Tuning a minibinder against a DNA repair methyltransferase

The target is methylated-DNA--[protein]-cysteine S-methyltransferase from Periweissella cryptocerci.

Target sequence: MRIETEFCPVWVAGVDDTITQISFTELTGGQAHFPGGDAFAMQVTEYLAGARDHFELNTEFPYGTAFQKQVWQAMQTIPYGETRTYKEIATLIGSPKAQQAVGQAAKRNPLPFVYPCHRIMGANGKLTGFFGNSEYGLDIKKRLALHEQKSRQLSLFA

Starting binder: SEIKELVKEQVDSAFAVQSKNFSKKIIEKYESQNPVEKAEIFLEELKKLNPENQSPLLIKKLEKYLKILKELEQ

This is the structural model for those sequences.
């Protein structure tokens, strides 16, 4: 299922109410609407409009080691509009020396937005660990992080 | 001001995402308006959508932005 956004096209795949993949590049066979995809389309619209700061969706990881799933789940502890370092996430999950492995897990995140890998930044503000570390993916990460910072600033004004 | 510009950017960004639901005439009218009028047009059109396409969260956020824009114009 393809969703047009101001930022970029987004593809979502899954079955019934459950989402299993979100991508910034085309997914094979992902043309049909499904209840989970329709819910994501509404919620991502709200998110990009600054009206939503977290997703309420049914998801399942289609792959990943136990460590990688711990990293992805720890991403959800990062508040909207804030960032954490890879080292901080590694410490949080009880593996304080594993910051490179945290970066690899973030790069492989199957469910961006819902598991907010754009909220993890390298030390000194380095942009890595997003959607295969492609130039395209890292630009999206930067734009999502900036979007959340701007939206949070506005919410604190009033 | 910085806040006015941020609100304007957020309203325009949200409108672009939602514009697939609006007629060409509404899109053209929107583009020629000041920030307060833009927020008013957008809010009016959101409330006209079928309930399954309405977002209470978006409507509430836009009402808040409209209030901010009106205050900053004074």
């Amino acid at each position: 299922m393809r969703i047009e956004t101001e930022f970029c096209p987004v593809w979502v795949a899954g079955v019934d109410d459950t989402i299993t993949q979100i991508s910034f590049t085309e997914l094979t066979g992902g043309q049909a609407h499904f209840p989970g995809g329709d819910a994501f389309a509404m919620q991502v619209t709200e998110y990009l409009a600054g009206a939503r700061d977290h997703f309420e969706l049914n998801t399942e990881f289609p792959y990943g080691t136990a460590f990688q799933k711990q990293v992805w789940q720890a991403m959800q502890t990062i508040p909207y509009g804030e960032t954490r370092t890879y080292k901080e996430i590694a410490t949080l999950i009880g593996s304080p020396k594993a910051q490179q492995a945290v970066g690899q897990a973030a790069k492989r995140n199957p469910l961006p937005f819902v598991y907010p890998c754009h909220r993890i930044m390298g030390a000194n503000g380095k942009l890595t660990g997003f959607f295969g570390n492609s130039e395209y993916g890292l630009d999206i990460k930067k734009r999502l992080a900036l979007h959340e910072q701007k939206s949070r600033q506005l919410s604190l004004f009033a | 001001s910085e806040i006015k510009e941020l609100v304007k950017e957020q309203v325009d960004s949200a409108f672009a995402v939602q514009s697939k639901n609006f007629s060409k005439k509404i899109i053209e009218k929107y583009e020629s308006q000041n920030p307060v009028e833009k927020a008013e047009i957008f809010l009016e059109e959101l409330k006209k959508l079928n309930p399954e396409n309405q977002s209470p969260l978006l409507i509430k956020k836009l009402e808040k932005y409209l209030k901010i824009l009106k205050e900053l114009e004074q």

All structures and outcomes here are computed, not measured by experiment.

1. Is the S55N mutant a better binder than the template, meaning the best design so far? Result: No, it is predicted to be far poorer. The binder's loop residue Ser55 hydrogen-bonds to and packs against the target's Glu46. With Asn there, no reliable complex emerges, perhaps because the longer side chain cannot fit the same geometry.

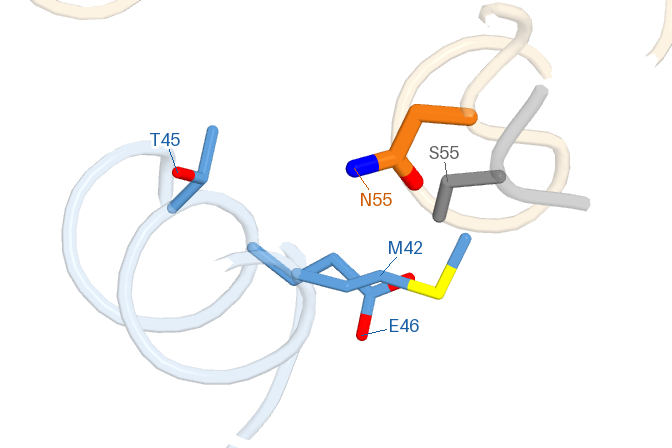
S55N near the target's Met42, Thr45 and Glu46, with the old side chain gray, the new one orange and target residues blue. Each close-up shows one of several predicted models, with close polar atoms joined by dashes; a bond that most other predictions lack is treated as absent in the text.

2. Would Q10R with L57E alter how the binder holds the target? Result: Yes, predicted binding is stronger, and this mutant becomes the template. In helix 1, Gln10 hydrogen-bonds to the target's Ser151; Arg keeps that bond and adds bonds to His147. In helix 4, Glu57 touches the target's Glu46 as Leu did, but brings like charges together. Arg10 seems the likelier help, though neither change is tested alone.

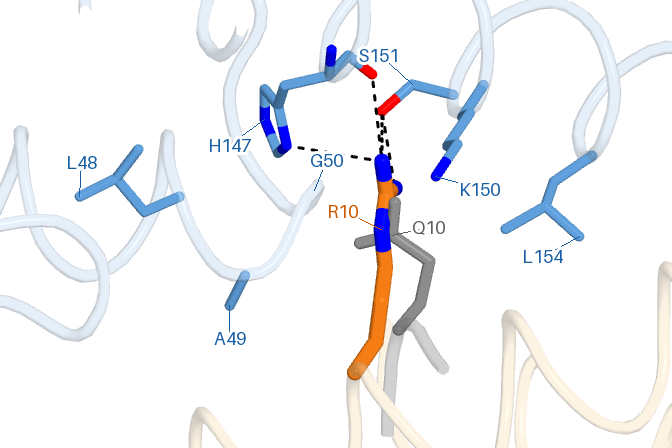
Q10R beside the target's His147, Ser151 and Leu154.

3. Does A16K at least match the template? Result: Yes, it surpasses it in the prediction and is carried forward. Neither Ala nor Lys at this helix 1 position holds a steady contact with the target, so the contacts do not explain the gain.

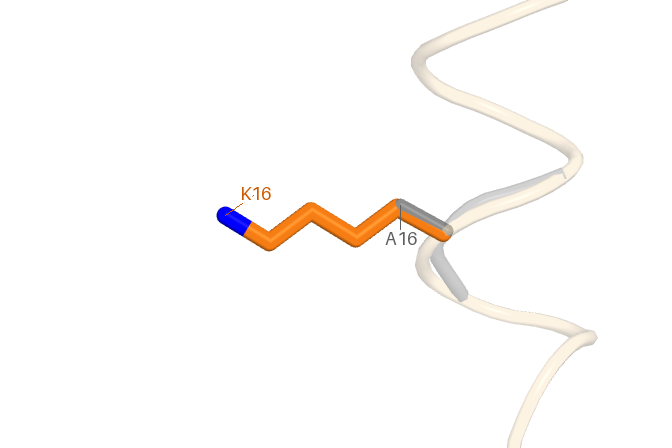
A16K, with no target residue close enough to draw.

4. Is I68E likely to make the binder stickier? Result: No, it is predicted to be less sticky. Ile68, in helix 4, rests against the target's Phe157, whereas Glu only grazes Leu154 and Ala158. The binder's Leu72 also loses Phe157. A charge probably suits this greasy patch poorly.

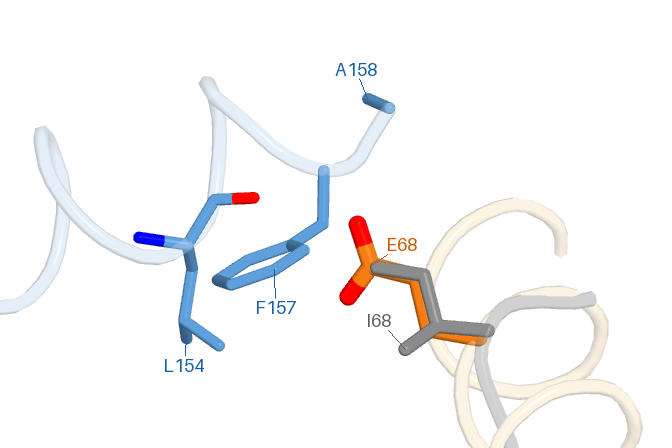
I68E near the target's Leu154, Phe157 and Ala158.

5. Is the S13V mutant a better binder? Result: No, it is computed to be far poorer. Ser13, in helix 1, lies against the target's Glu6. Val keeps that contact and adds Leu48, while the binder's Lys16 gains a salt bridge to Glu6. These gains do not explain the drop, although a nonpolar, branched side chain may sit badly beside the acid.

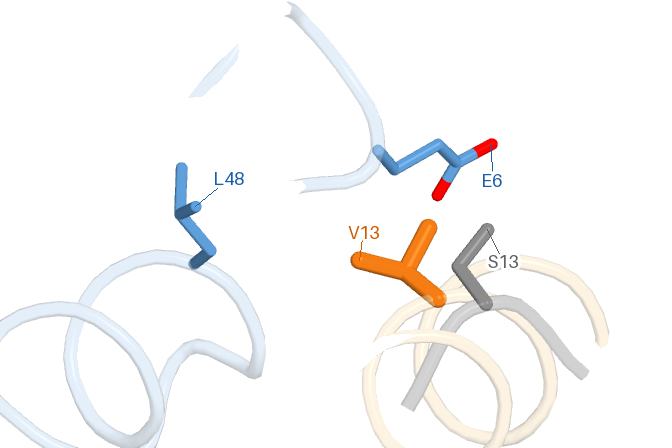
S13V with the target's Glu6 and Leu48.

6. Would I3K, R10K and S13R together affect binding? Result: Yes, modelled binding is much weaker, with no trustworthy pose. In the template, Ile3 of helix 1 covers the target's Gln153, Leu154 and Phe157, Arg10 bonds to His147 and Ser151, and Ser13 touches Glu6. Charging a hydrophobic contact or crowding position 13 could each be responsible.

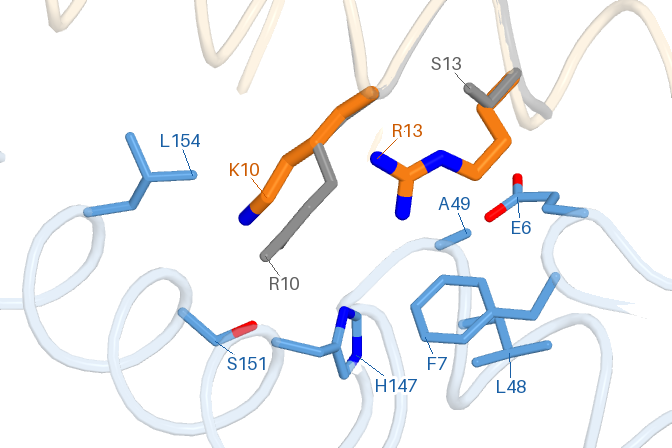
R10K and S13R laid onto the earlier pose, near the target's Glu6, His147 and Ser151.

7. Does E52W with Q54E keep up with the template? Result: No, it is predicted to fall far short, and the complex becomes uncertain. The binder's loop residues Glu52 and Gln54 only brush the target's Met42, so lost contacts explain little. The changes may disturb the loop that positions Ser55.

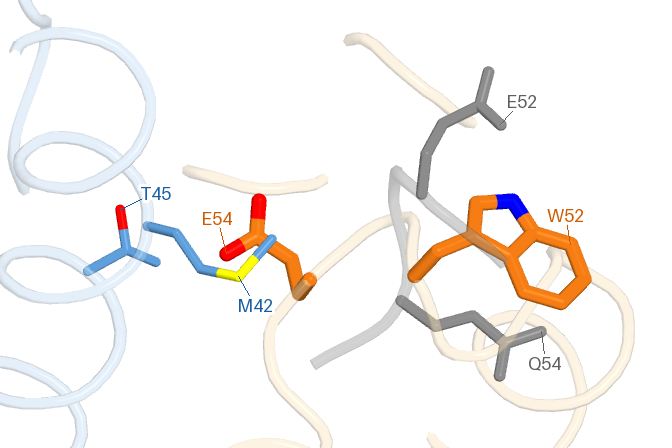
E52W and Q54E laid onto the earlier pose, near the target's Met42 and Thr45.

8. Are S13N and K25S likely to make the binder stickier? Result: Yes, it is expected to be stickier, and both changes join the template. Asn13 lies against the target's Glu6 as Ser did, and position 25, in helix 2, has no steady contact before or after. A small polar residue seems acceptable at 13, but the source of the gain is unclear.

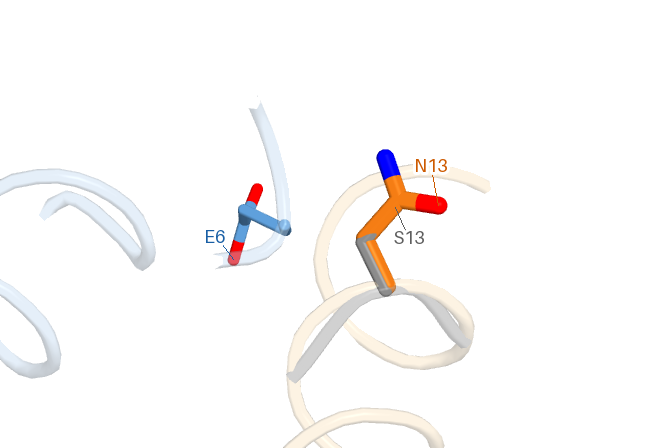
S13N beside the target's Glu6.

9. Do K8A, I26D and E57P make a better binder? Result: Yes, the prediction improves, and all three are kept. Binder positions 8 and 26 make no steady target contact. Glu57 presses against the target's Glu46, while Pro only skims Glu46 and Ala51, and the binder's Arg10 and Ala14 gain contact with the target's Ala49. Relief of charge repulsion is plausible, but no change is isolated.

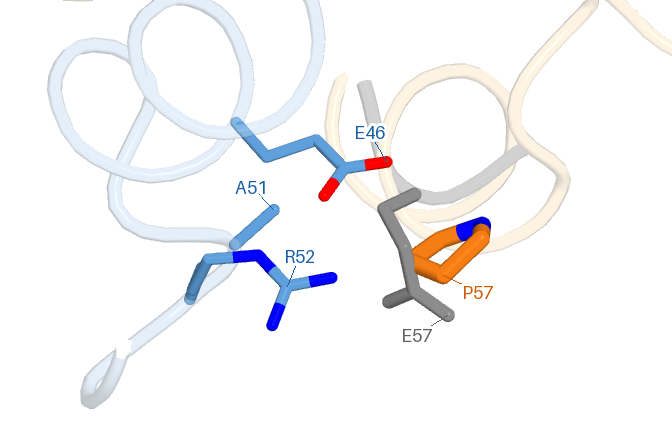
E57P near the target's Glu46, Ala51 and Arg52.

10. Would L58V make a difference to binding? Result: Yes, computed binding is far weaker, with no dependable arrangement of the two chains. Leu58, in helix 4, packs against the target's Thr45. Val is also hydrophobic, but it is shorter and branches nearer the backbone, suggesting that shape matters here.

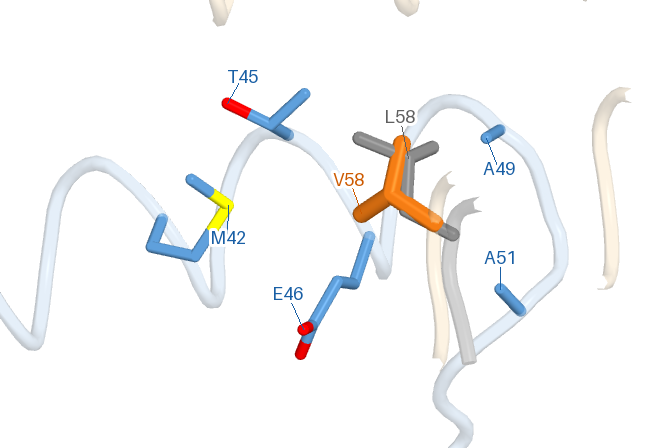
L58V laid onto the earlier pose, near the target's Thr45, Glu46 and Ala49.

11. Is L58E at least as good as the template? Result: No, it falls far short in the model, which cannot place it convincingly. The change swaps Leu's nonpolar contact with the target's Thr45 for an acid near Glu46, probably costing packing and adding repulsion.

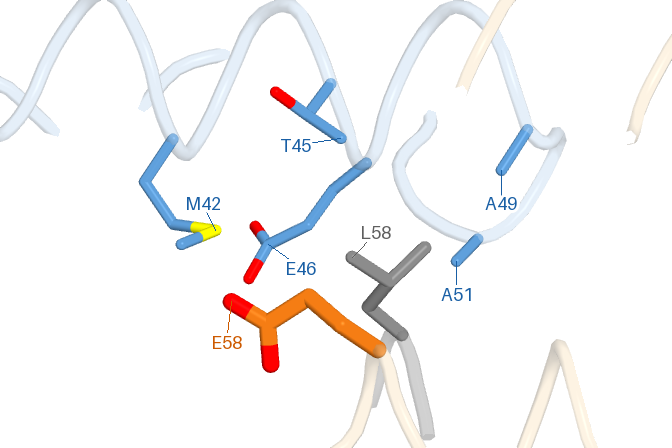
L58E laid onto the earlier pose, near the target's Thr45, Glu46 and Ala51.

12. Are L6M and Q18P likely to add stickiness? Result: No, the mutant is predicted to be far less sticky and has no reliable pose. In helix 1, Leu6 rests on the target's Lys150 and Leu154, and Gln18 hydrogen-bonds to Thr45. Pro cannot supply that bond and tends to break helices, making it the likelier culprit, though Met may contribute.

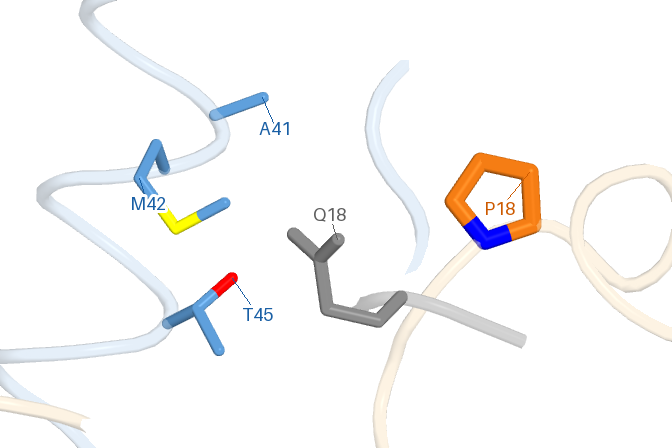
Q18P laid onto the earlier pose, near the target's Ala41, Met42 and Thr45.

13. Do V17L, K20R and L58S give a better binder? Result: No, a far poorer one is predicted, with no convincing complex. Val17, in helix 1, sits against the target's Thr5 and Thr45, while the binder's Lys20 hardly reaches the target. Ser58 presumably gives up Leu's packing on Thr45, which could suffice given the earlier changes there, but the blame cannot be divided.

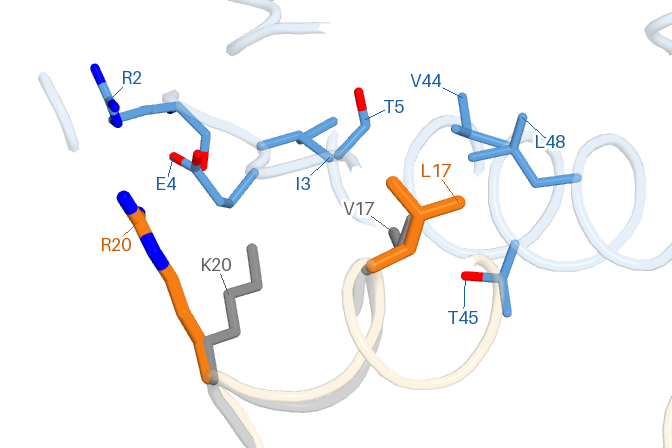
V17L and K20R laid onto the earlier pose, near the target's Ile3, Thr5 and Thr45.

14. Would R10L shift how well the binder holds on? Result: Yes, predicted binding is stronger, and the mutant becomes the template. Arg10 bonds to the target's His147 and Ser151 and touches Ala49 and Leu154; Leu keeps only Ala49. The binder's Asn13 now reaches the target's Leu48, and its Lys64 bonds to the backbone of Ala158, while its Ile68 leaves Phe157. Arg's hydrogen bonds are dispensable, and a compact nonpolar residue may let the helices settle better.

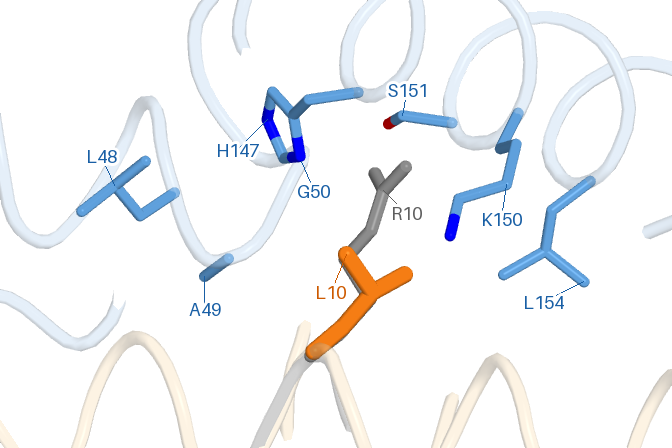
R10L among the target's Ala49, His147, Ser151 and Leu154.

15. Does P57K with L58Y hold its own against the template? Result: No, it is computed to fall far short. Lys57 meets the target's Glu46 but also approaches the like-charged Arg52. Tyr58 spreads beyond Thr45 to Glu46 and Ala49, while helix 1 loses its contacts from Leu10 to Ala49 and Asn13 to Leu48, plus the salt bridge from Glu9 to Lys150. The ring may wedge that helix away, though repulsion could also matter.

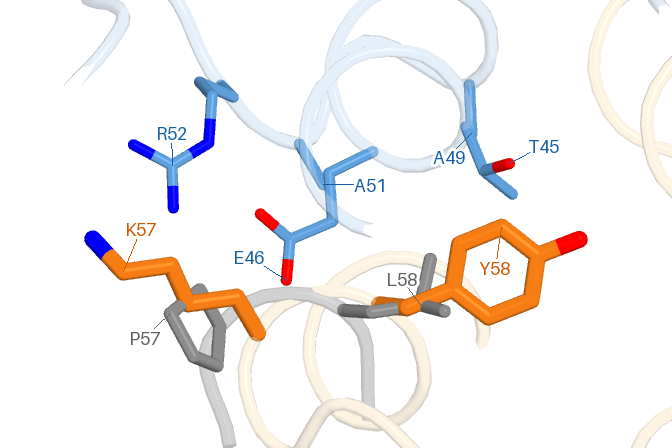
P57K and L58Y near the target's Thr45, Glu46, Ala49 and Arg52.

16. Are N13W and V17L likely to make the binder stickier? Result: No, it is expected to be far less sticky, and its placement is uncertain. The binder's Asn13 fits against the target's Glu6 and Leu48, and its Val17 against Thr5 and Thr45. Both changes add bulk, probably overfilling this face of helix 1.

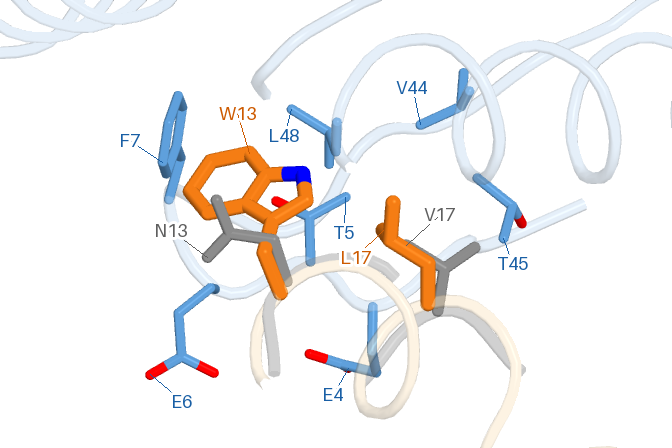
N13W and V17L laid onto the earlier pose, near the target's Thr5, Glu6, Thr45 and Leu48.

17. Is the A14L mutant a better binder? Result: No, it is predicted to be far poorer, without a credible pose. Ala14, in helix 1, lies directly against the target's Ala49. Two methyl groups allow a close approach, which Leu probably blocks.

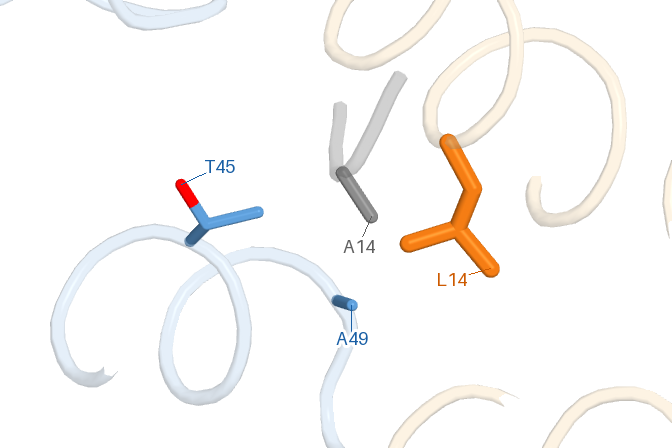
A14L beside the target's Thr45 and Ala49.

18. Would L10R with N13E affect binding? Result: Yes, modelled binding is far weaker, with no reliable complex. The template's Leu10 touches the target's Ala49, and its Asn13 touches Glu6 and Leu48. Mutant 9 docks with Arg10 and differs from this one only at position 13, so the lost pose points to Glu13, probably repelled by the target's Glu6.

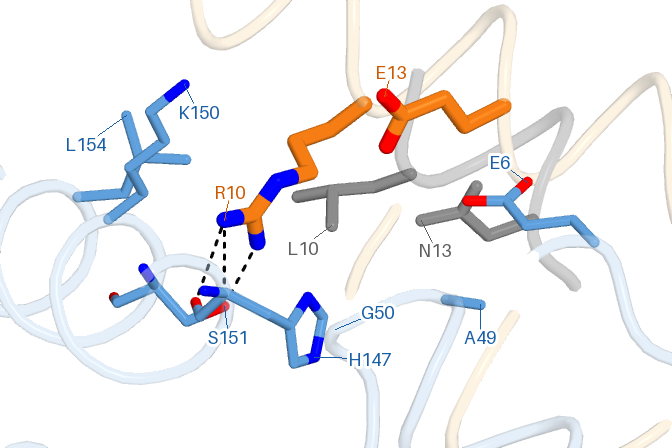
L10R and N13E near the target's Glu6, Ala49, His147 and Ser151.

The best design overall is mutant 14, which carries K8A, Q10L, S13N, A16K, K25S, I26D and L57P relative to the start. It is predicted to bind far better than the starting binder, with a confidently modelled interface.

Final binder: SEIKELVAELVDNAFKVQSKNFSKSDIEKYESQNPVEKAEIFLEELKKLNPENQSPPLIKKLEKYLKILKELEQ

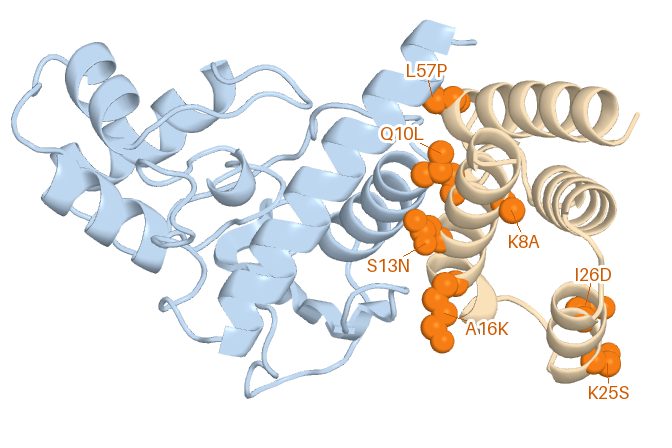
The whole final complex, with the target pale blue, the binder pale orange and side chains that differ from the start as orange spheres.

The predictions favor a close fit of binder helices 1 and 4 against the target's Thr45 to Ala51 stretch. They favor Leu at binder position 10 and tiny Ala at 14, both against the target's Ala49, a small neutral polar residue at 13 beside Glu6, and Leu at 58 against Thr45. Ser55 is worth keeping for its hydrogen bond to the target's Glu46. So, on less direct evidence, are the binder's Val17 and Gln18 at Thr45.

At the target's C-terminal end, the modelled interface uses the binder's Leu6, Val7 and Tyr65 to cover Leu154, Glu9 to pair with Lys150, and Lys64 to bond to Ala158. The predictions disfavor acids at binder positions 13, 58 and 68, extra bulk along 13, 14 and 17, and every tested replacement for Leu58. Additional contacts alone are no sign of better predicted binding to this target.